# A nanobody against a cupin domain protein from Cytophagales

The starting design was a 124-residue nanobody that engaged its target, a cupin domain-containing protein from Cytophagales, through CDR3, CDR2 and part of the framework. Every structure and binding outcome described here was computed, not measured. Residues are numbered sequentially along each chain, without an antibody numbering scheme.

Target: MNMPLHIEERALYQNDLFKVVQLAGAERQRLRTRYATGEQFMIVKKGRLIIHLNGTDHELSRGKTLVVPAGQPYGLRAMTSFEVISVMGPSVVTTFADE

Starting nanobody: QVQLVESGGGLVQPGGSLRLSCAASGFTFSKYAMGWFRQDPGKEREFVAALSDKGDYAAYADSVKGRFTISRDNAKNTLYLQMNNPKPEDTAVYYCARFGGSKYGNDEERRTYWGQGTQVTVSS

The binder's framework residues Phe37 and Phe47 lay against target Tyr35 and the Ala70–Gly71 loop, respectively, while Ala50 in CDR2 met target Thr37. CDR3 followed the target's Thr94–Phe96 strand, where binder Arg110 made backbone hydrogen bonds. Salt bridges joined binder Asp107 to target Arg32 and binder Arg110 to target Glu9.

## Y57F

Y57F in CDR2 sharply decreased predicted affinity. Binder Tyr57 had rested on target Gly38 and Val92, but the phenylalanine variant could not be placed reliably. Only a hydroxyl had been removed, and it had no evident hydrogen-bond partner on the target, so the contacts left the loss unexplained.

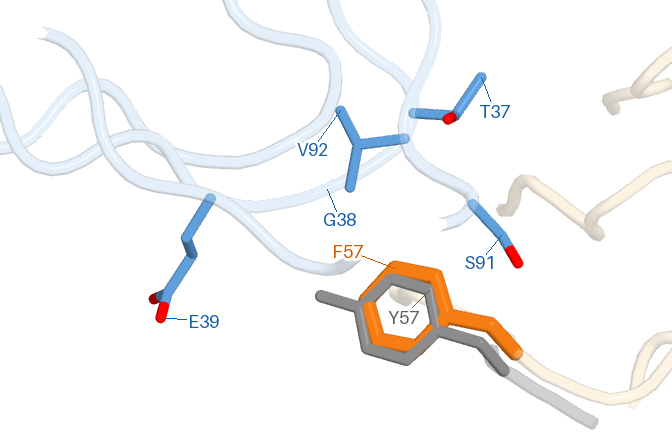
Y57F near target Gly38, Ser91 and Val92, with the old side chain gray, the new one orange and target residues blue. These views use one predicted model apiece and draw its polar contacts as dashes; the text counts only contacts that most of the models share.

## S52T and R111K

The calculation strongly disfavored S52T with R111K. Binder Ser52 had only grazed target Ser91, whereas Arg111 in CDR3 had hydrogen-bonded to the backbone of target Glu99. Lysine keeps the charge but has less reach and fewer donors. With no dependable pose, neither mutation could be singled out.

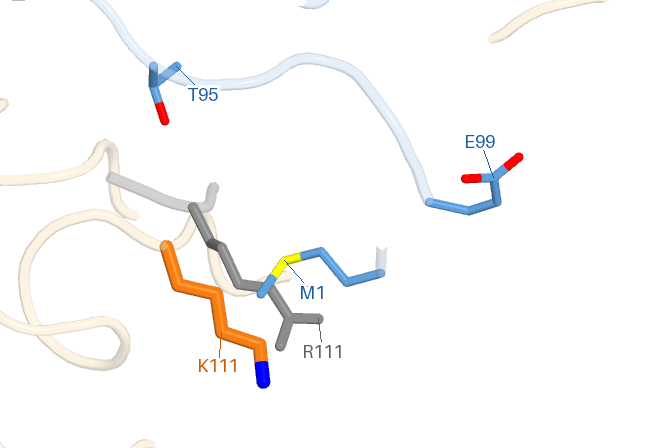
R111K with target Met1, Thr95 and Glu99.

## D107S and R111L

Predicted affinity fell steeply with D107S and R111L, and the binding mode became uncertain. Serine could not reproduce binder Asp107's salt bridge to target Arg32, nor leucine the hydrogen bond to target Glu99. Either loss could have mattered.

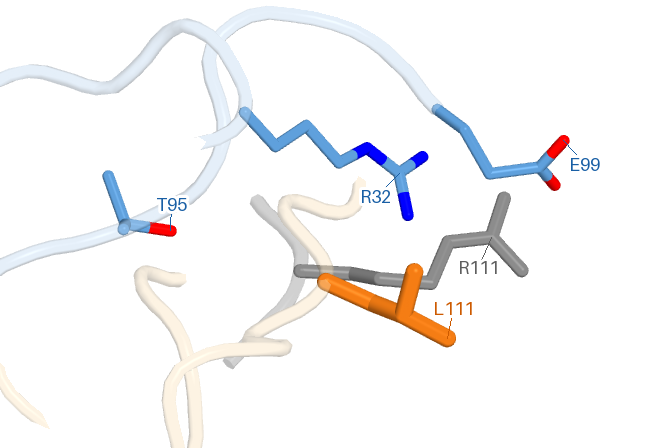
R111L with target Arg32, Thr95 and Glu99.

## R111N and T112S

Combining R111N and T112S brought a large decrease in predicted affinity. Binder Thr112 had hydrogen-bonded to target Tyr35 and Thr95. Serine retains that hydroxyl, while asparagine is much shorter than arginine, which cast some suspicion on R111N, though no settled pose emerged to check this. The starting design remained the best so far.

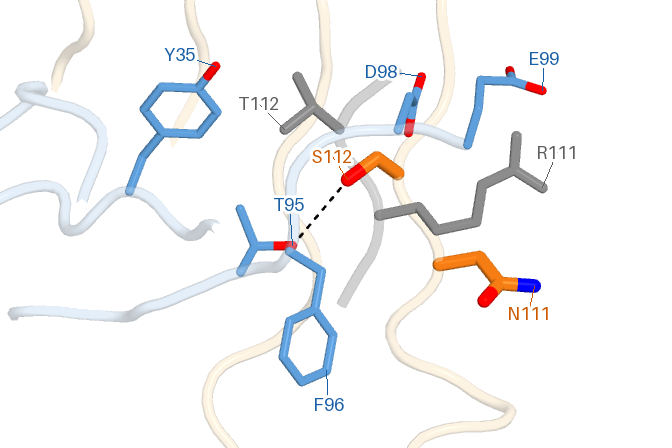
T112S and R111N with target Tyr35, Thr95, Phe96, Asp98 and Glu99.

## Y57Q and K103Y

Y57Q together with K103Y increased predicted affinity. Binder Lys103 had made no lasting target contact. Tyrosine there packed against target Val21, Met88, Val93 and Thr94, hydrogen-bonded to Gln40 and used its backbone to bond to Thr94. A ring with a polar tip appeared to suit this largely nonpolar patch with a glutamine beside it.

Binder Gln57 only brushed target residues 89–91. Binder Tyr104 gained contacts with target Arg10 and Ala11, while Phe99 and Thr112 let go of target Tyr35. The contacts pointed toward Tyr103, but the mutations were not tested separately. Both were carried forward.

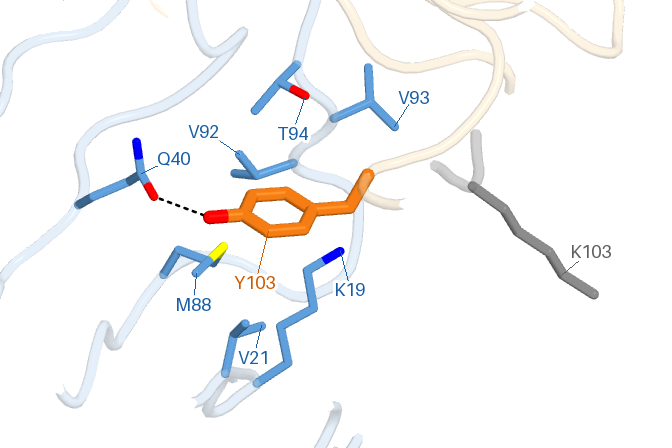
K103Y with target Val21, Gln40, Met88, Val93 and Thr94, the old binder laid onto the new pose.

## A33Q

A33Q in CDR1 was disfavored relative to this new best design. Binder Ala33 had scarcely reached target Thr37 and Val93; glutamine packed on both and hydrogen-bonded to Thr37 and the Ser91 backbone. However, binder Tyr103 lost its bonds to target Gln40 and Thr94, suggesting that the added bulk unsettled a more valuable interaction.

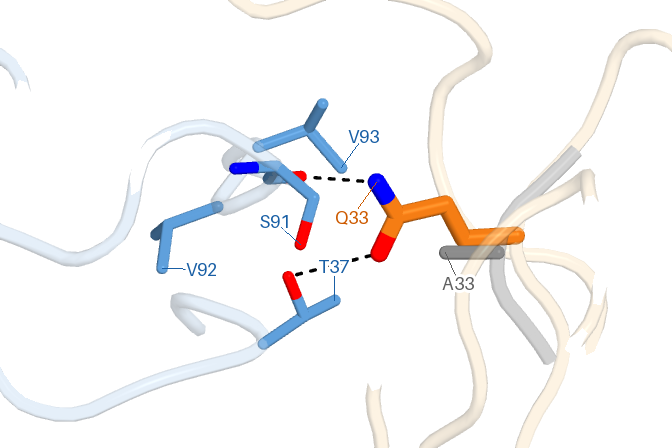
A33Q with target Thr37, Ser91, Val92 and Val93.

## G100S and Y103S

The variant carrying G100S and Y103S was heavily disfavored by the calculation and had no reliable pose. Binder Gly100 had bonded through its backbone to target Thr95, where a side chain might crowd the strand. Serine at 103 also removed the ring that had covered target Val21 and Met88.

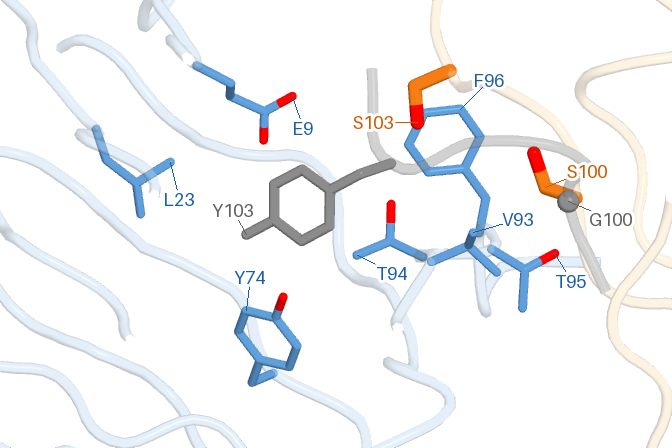
Y103S and G100S with target Val93, Thr94, Thr95 and Phe96, the variant laid onto the earlier design's pose.

## G101T and Y103F

With G101T and Y103F, predicted affinity decreased. Binder residue 101 stayed at the fringe of target Val93. Phe103 kept the tyrosine's packing but could not hydrogen-bond to target Gln40. Binder Tyr104 also lost its bond to the target's Ala11 backbone, although Gln57 gained one to that of Ser91. The hydroxyl at 103 probably contributed, but G101T may have had its own cost.

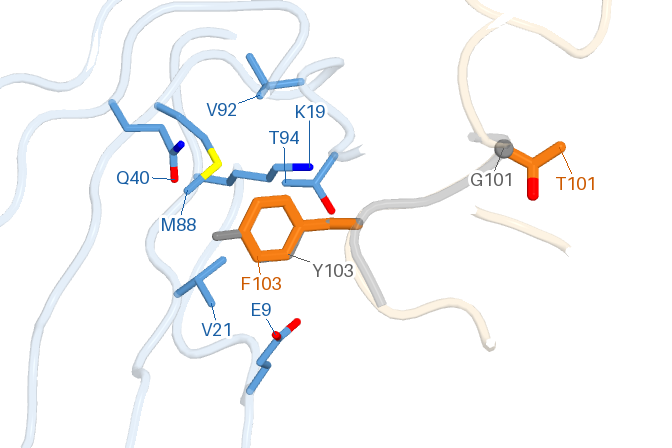
Y103F and G101T with target Val21, Gln40, Met88, Val92 and Thr94.

## S52T and Y104H

S52T paired with Y104H greatly decreased predicted affinity. Binder Thr52 packed more closely on target Ser91. Binder Tyr104 had spanned target Glu9, Arg10, Ala11 and Val21, whereas the smaller histidine reached only the first two, bonding to the Glu9 backbone. Binder Tyr103 again lost its bonds to target Gln40 and Thr94, a disturbance either mutation might have caused.

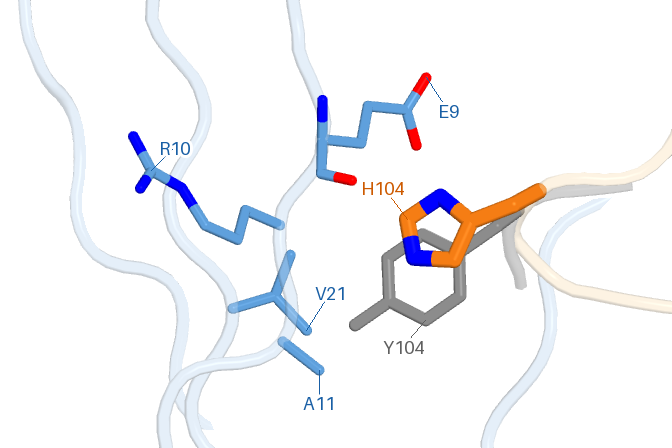
Y104H with target Glu9, Arg10, Ala11 and Val21.

## F99E and G100E

A large drop in predicted affinity followed F99E and G100E, and no trustworthy complex formed. Binder Phe99 had packed on target Thr37 and Thr95, next to the backbone bond from Gly100. Two carboxylates would probably be costly to bury against these uncharged residues.

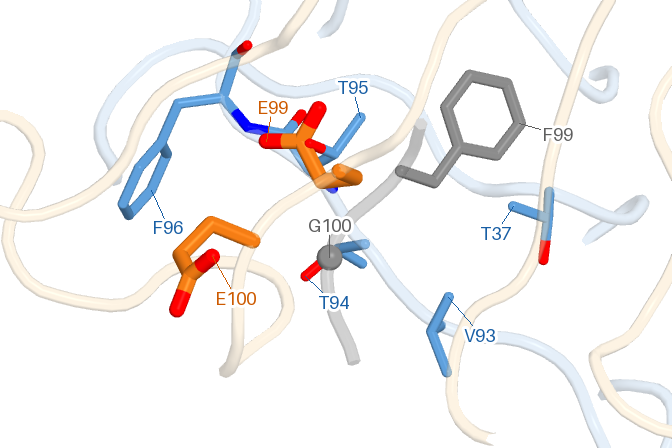
F99E and G100E with target Thr37, Val93, Thr94 and Thr95, the variant laid onto the earlier design's pose.

## F99L

F99L alone increased predicted affinity. Leucine preserved the packing on target Thr37 and Thr95, and binder Thr112 regained its hydrogen bond to target Tyr35. A smaller nonpolar side chain may have let the surfaces settle together more easily. Leu99 joined Gln57 and Tyr103 in the best design so far.

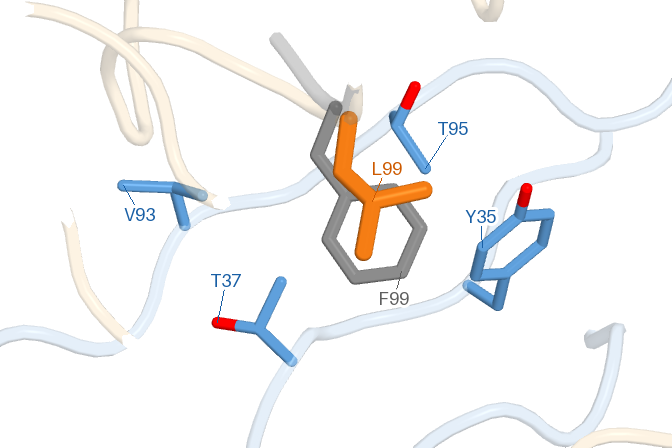
F99L with target Tyr35, Thr37, Val93 and Thr95.

## S52T and G100R

The calculation strongly disfavored S52T with G100R and found no convincing pose. Binder Gly100 had lightly touched target Val93, Thr94 and Thr95, and arginine may not have fitted there. S52T, beside target Ser91, had also been in two earlier poor variants, so it could equally have been responsible.

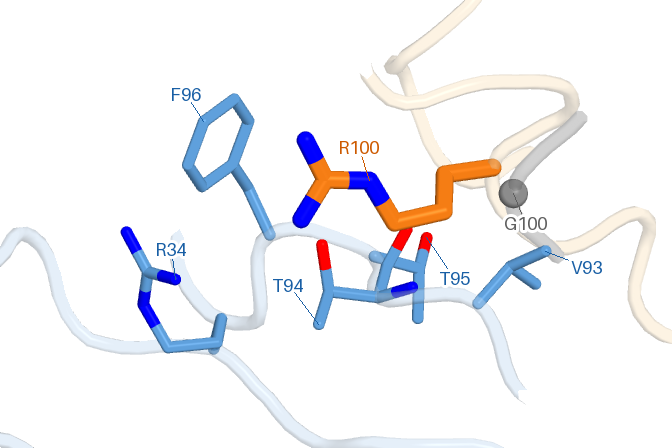
G100R with target Arg34, Val93, Thr94 and Thr95, the variant laid onto the earlier design's pose.

## A50H and Y104Q

Predicted affinity decreased greatly with A50H and Y104Q. Histidine extended binder residue 50's packing from target Thr37 to Tyr35, while binder Gln104 gave up the tyrosine's contacts with target residues 9–11 and Val21 and found no steady replacement. Crowding at 50 and lost packing at 104 were both plausible causes.

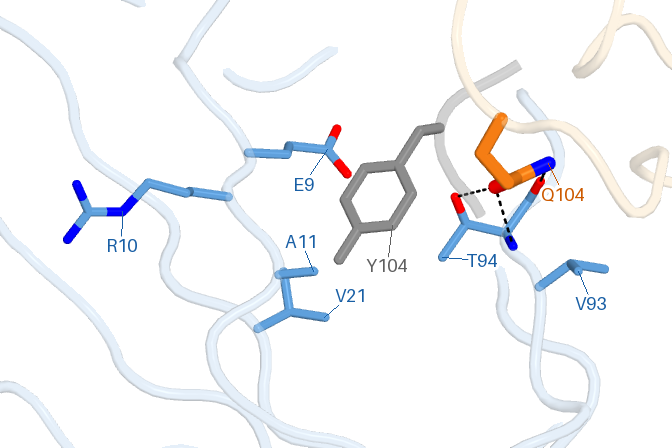
Y104Q with target Glu9, Arg10, Ala11 and Val21.

## D56S and T112V

D56S and T112V were favored by the calculation. Binder residue 56 lost its charge but remained marginal to target Ser91. Valine at 112 packed on target Thr95, giving up threonine's hydrogen bonds to Tyr35, Thr95 and the Phe96 backbone.

Binder Arg110 lost its backbone bond to target Thr95, but Gly100 regained one. Binder Ser102 paired backbone to backbone with target Thr94, and Tyr103 reached target Val92. A closer fit along the strand may have outweighed the losses, though neither mutation could be credited alone. This variant became the best design so far.

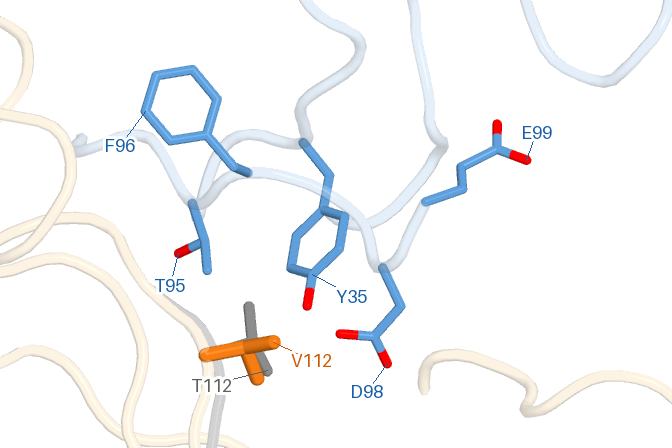
T112V with target Tyr35, Thr95, Phe96 and Asp98.

## Y104M and V112R

Y104M with V112R caused a steep decrease in predicted affinity. Binder Met104 retained only target Ala11 among the tyrosine's partners. Arg112 packed on target Thr95 and bonded to Tyr35, but the binder's Arg110 salt bridge to target Glu9 and Trp114 hydrogen bond to target Asp98 disappeared. The long arginine may have displaced its neighbors.

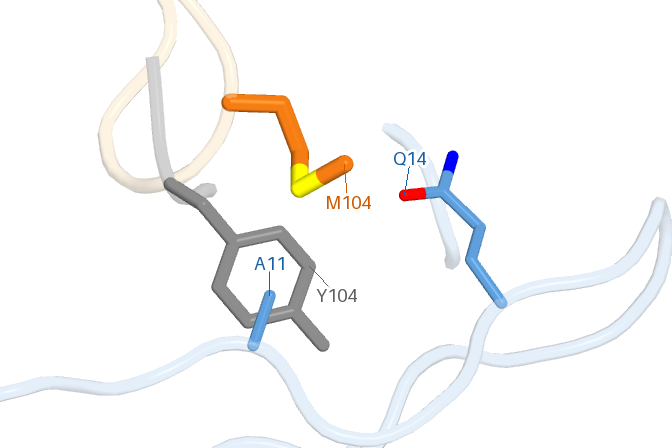
Y104M with target Ala11 and Gln14, the old binder laid onto the new pose.

## Y104Q

Y104Q by itself left predicted affinity essentially unchanged. Glutamine left target residues 9–11 and Val21 to pack on Val93 and hydrogen-bond to Thr94, apparently offsetting the losses. These included binder Ser102's pairing with target Thr94 and Tyr103's contacts with target Val21 and Gln40.

The ring at 104 was therefore replaceable here, which cast suspicion on A50H in the earlier pair, although the backgrounds differed. Tyr104 was retained.

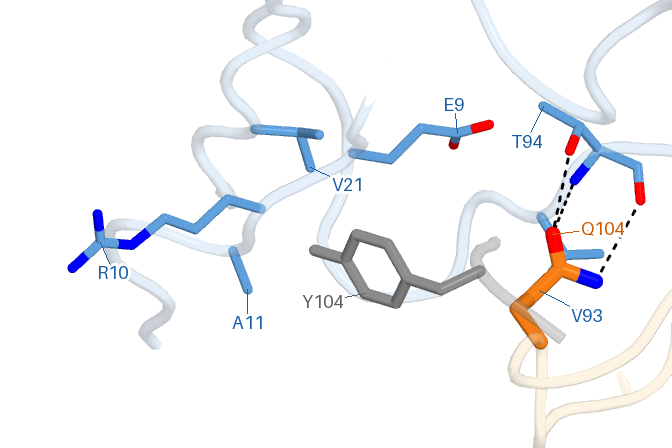
Y104Q with target Glu9, Ala11, Val21, Val93 and Thr94.

## What the target wants from a binder

The best design overall carried D56S, Y57Q, F99L, K103Y and T112V. Its predicted affinity was far above that of the start, and its interface was modelled with confidence.

Final nanobody: QVQLVESGGGLVQPGGSLRLSCAASGFTFSKYAMGWFRQDPGKEREFVAALSDKGSQAAYADSVKGRFTISRDNAKNTLYLQMNNPKPEDTAVYYCARLGGSYYGNDEERRVYWGQGTQVTVSS

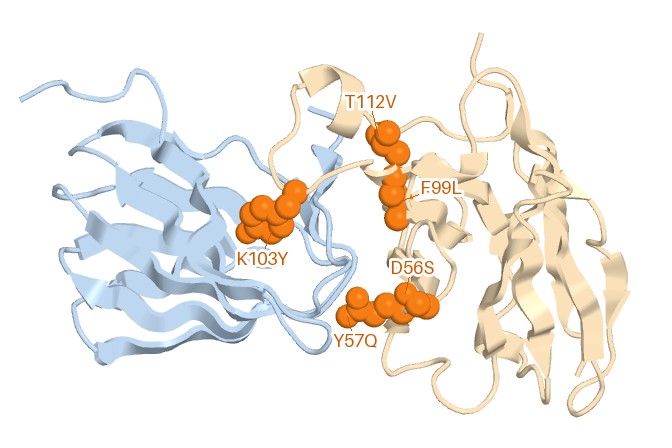
The final complex, with the target pale blue, the binder pale orange and side chains that differ from the start as orange spheres.

The predictions favored a CDR3 lying along target Thr94–Phe96, held by backbone hydrogen bonds from binder Gly100, Ser102, Tyr103 and Arg110. They favored tyrosine at 103, covering target Val21 and Met88 and bonding to Gln40, and leucine at 99 against target Tyr35, Thr37 and Thr95. Compact valine at 112 and neutral polar residues at 56 and 57 were favored as parts of paired mutations, while 104 accepted tyrosine or glutamine. The binder's Phe37 and Phe47 packing and its Asp107 and Arg110 salt bridges persisted in the best design.

The calculation disfavored phenylalanine at binder position 57 and glutamine at 33. On the weaker evidence of paired mutations, it also argued against enlarging Ala50, Ser52 or Gly100, replacing Arg111, or putting a charge at 99 or 112. Extra contacts were a poor bargain when they disturbed the hold of CDR3 on the target.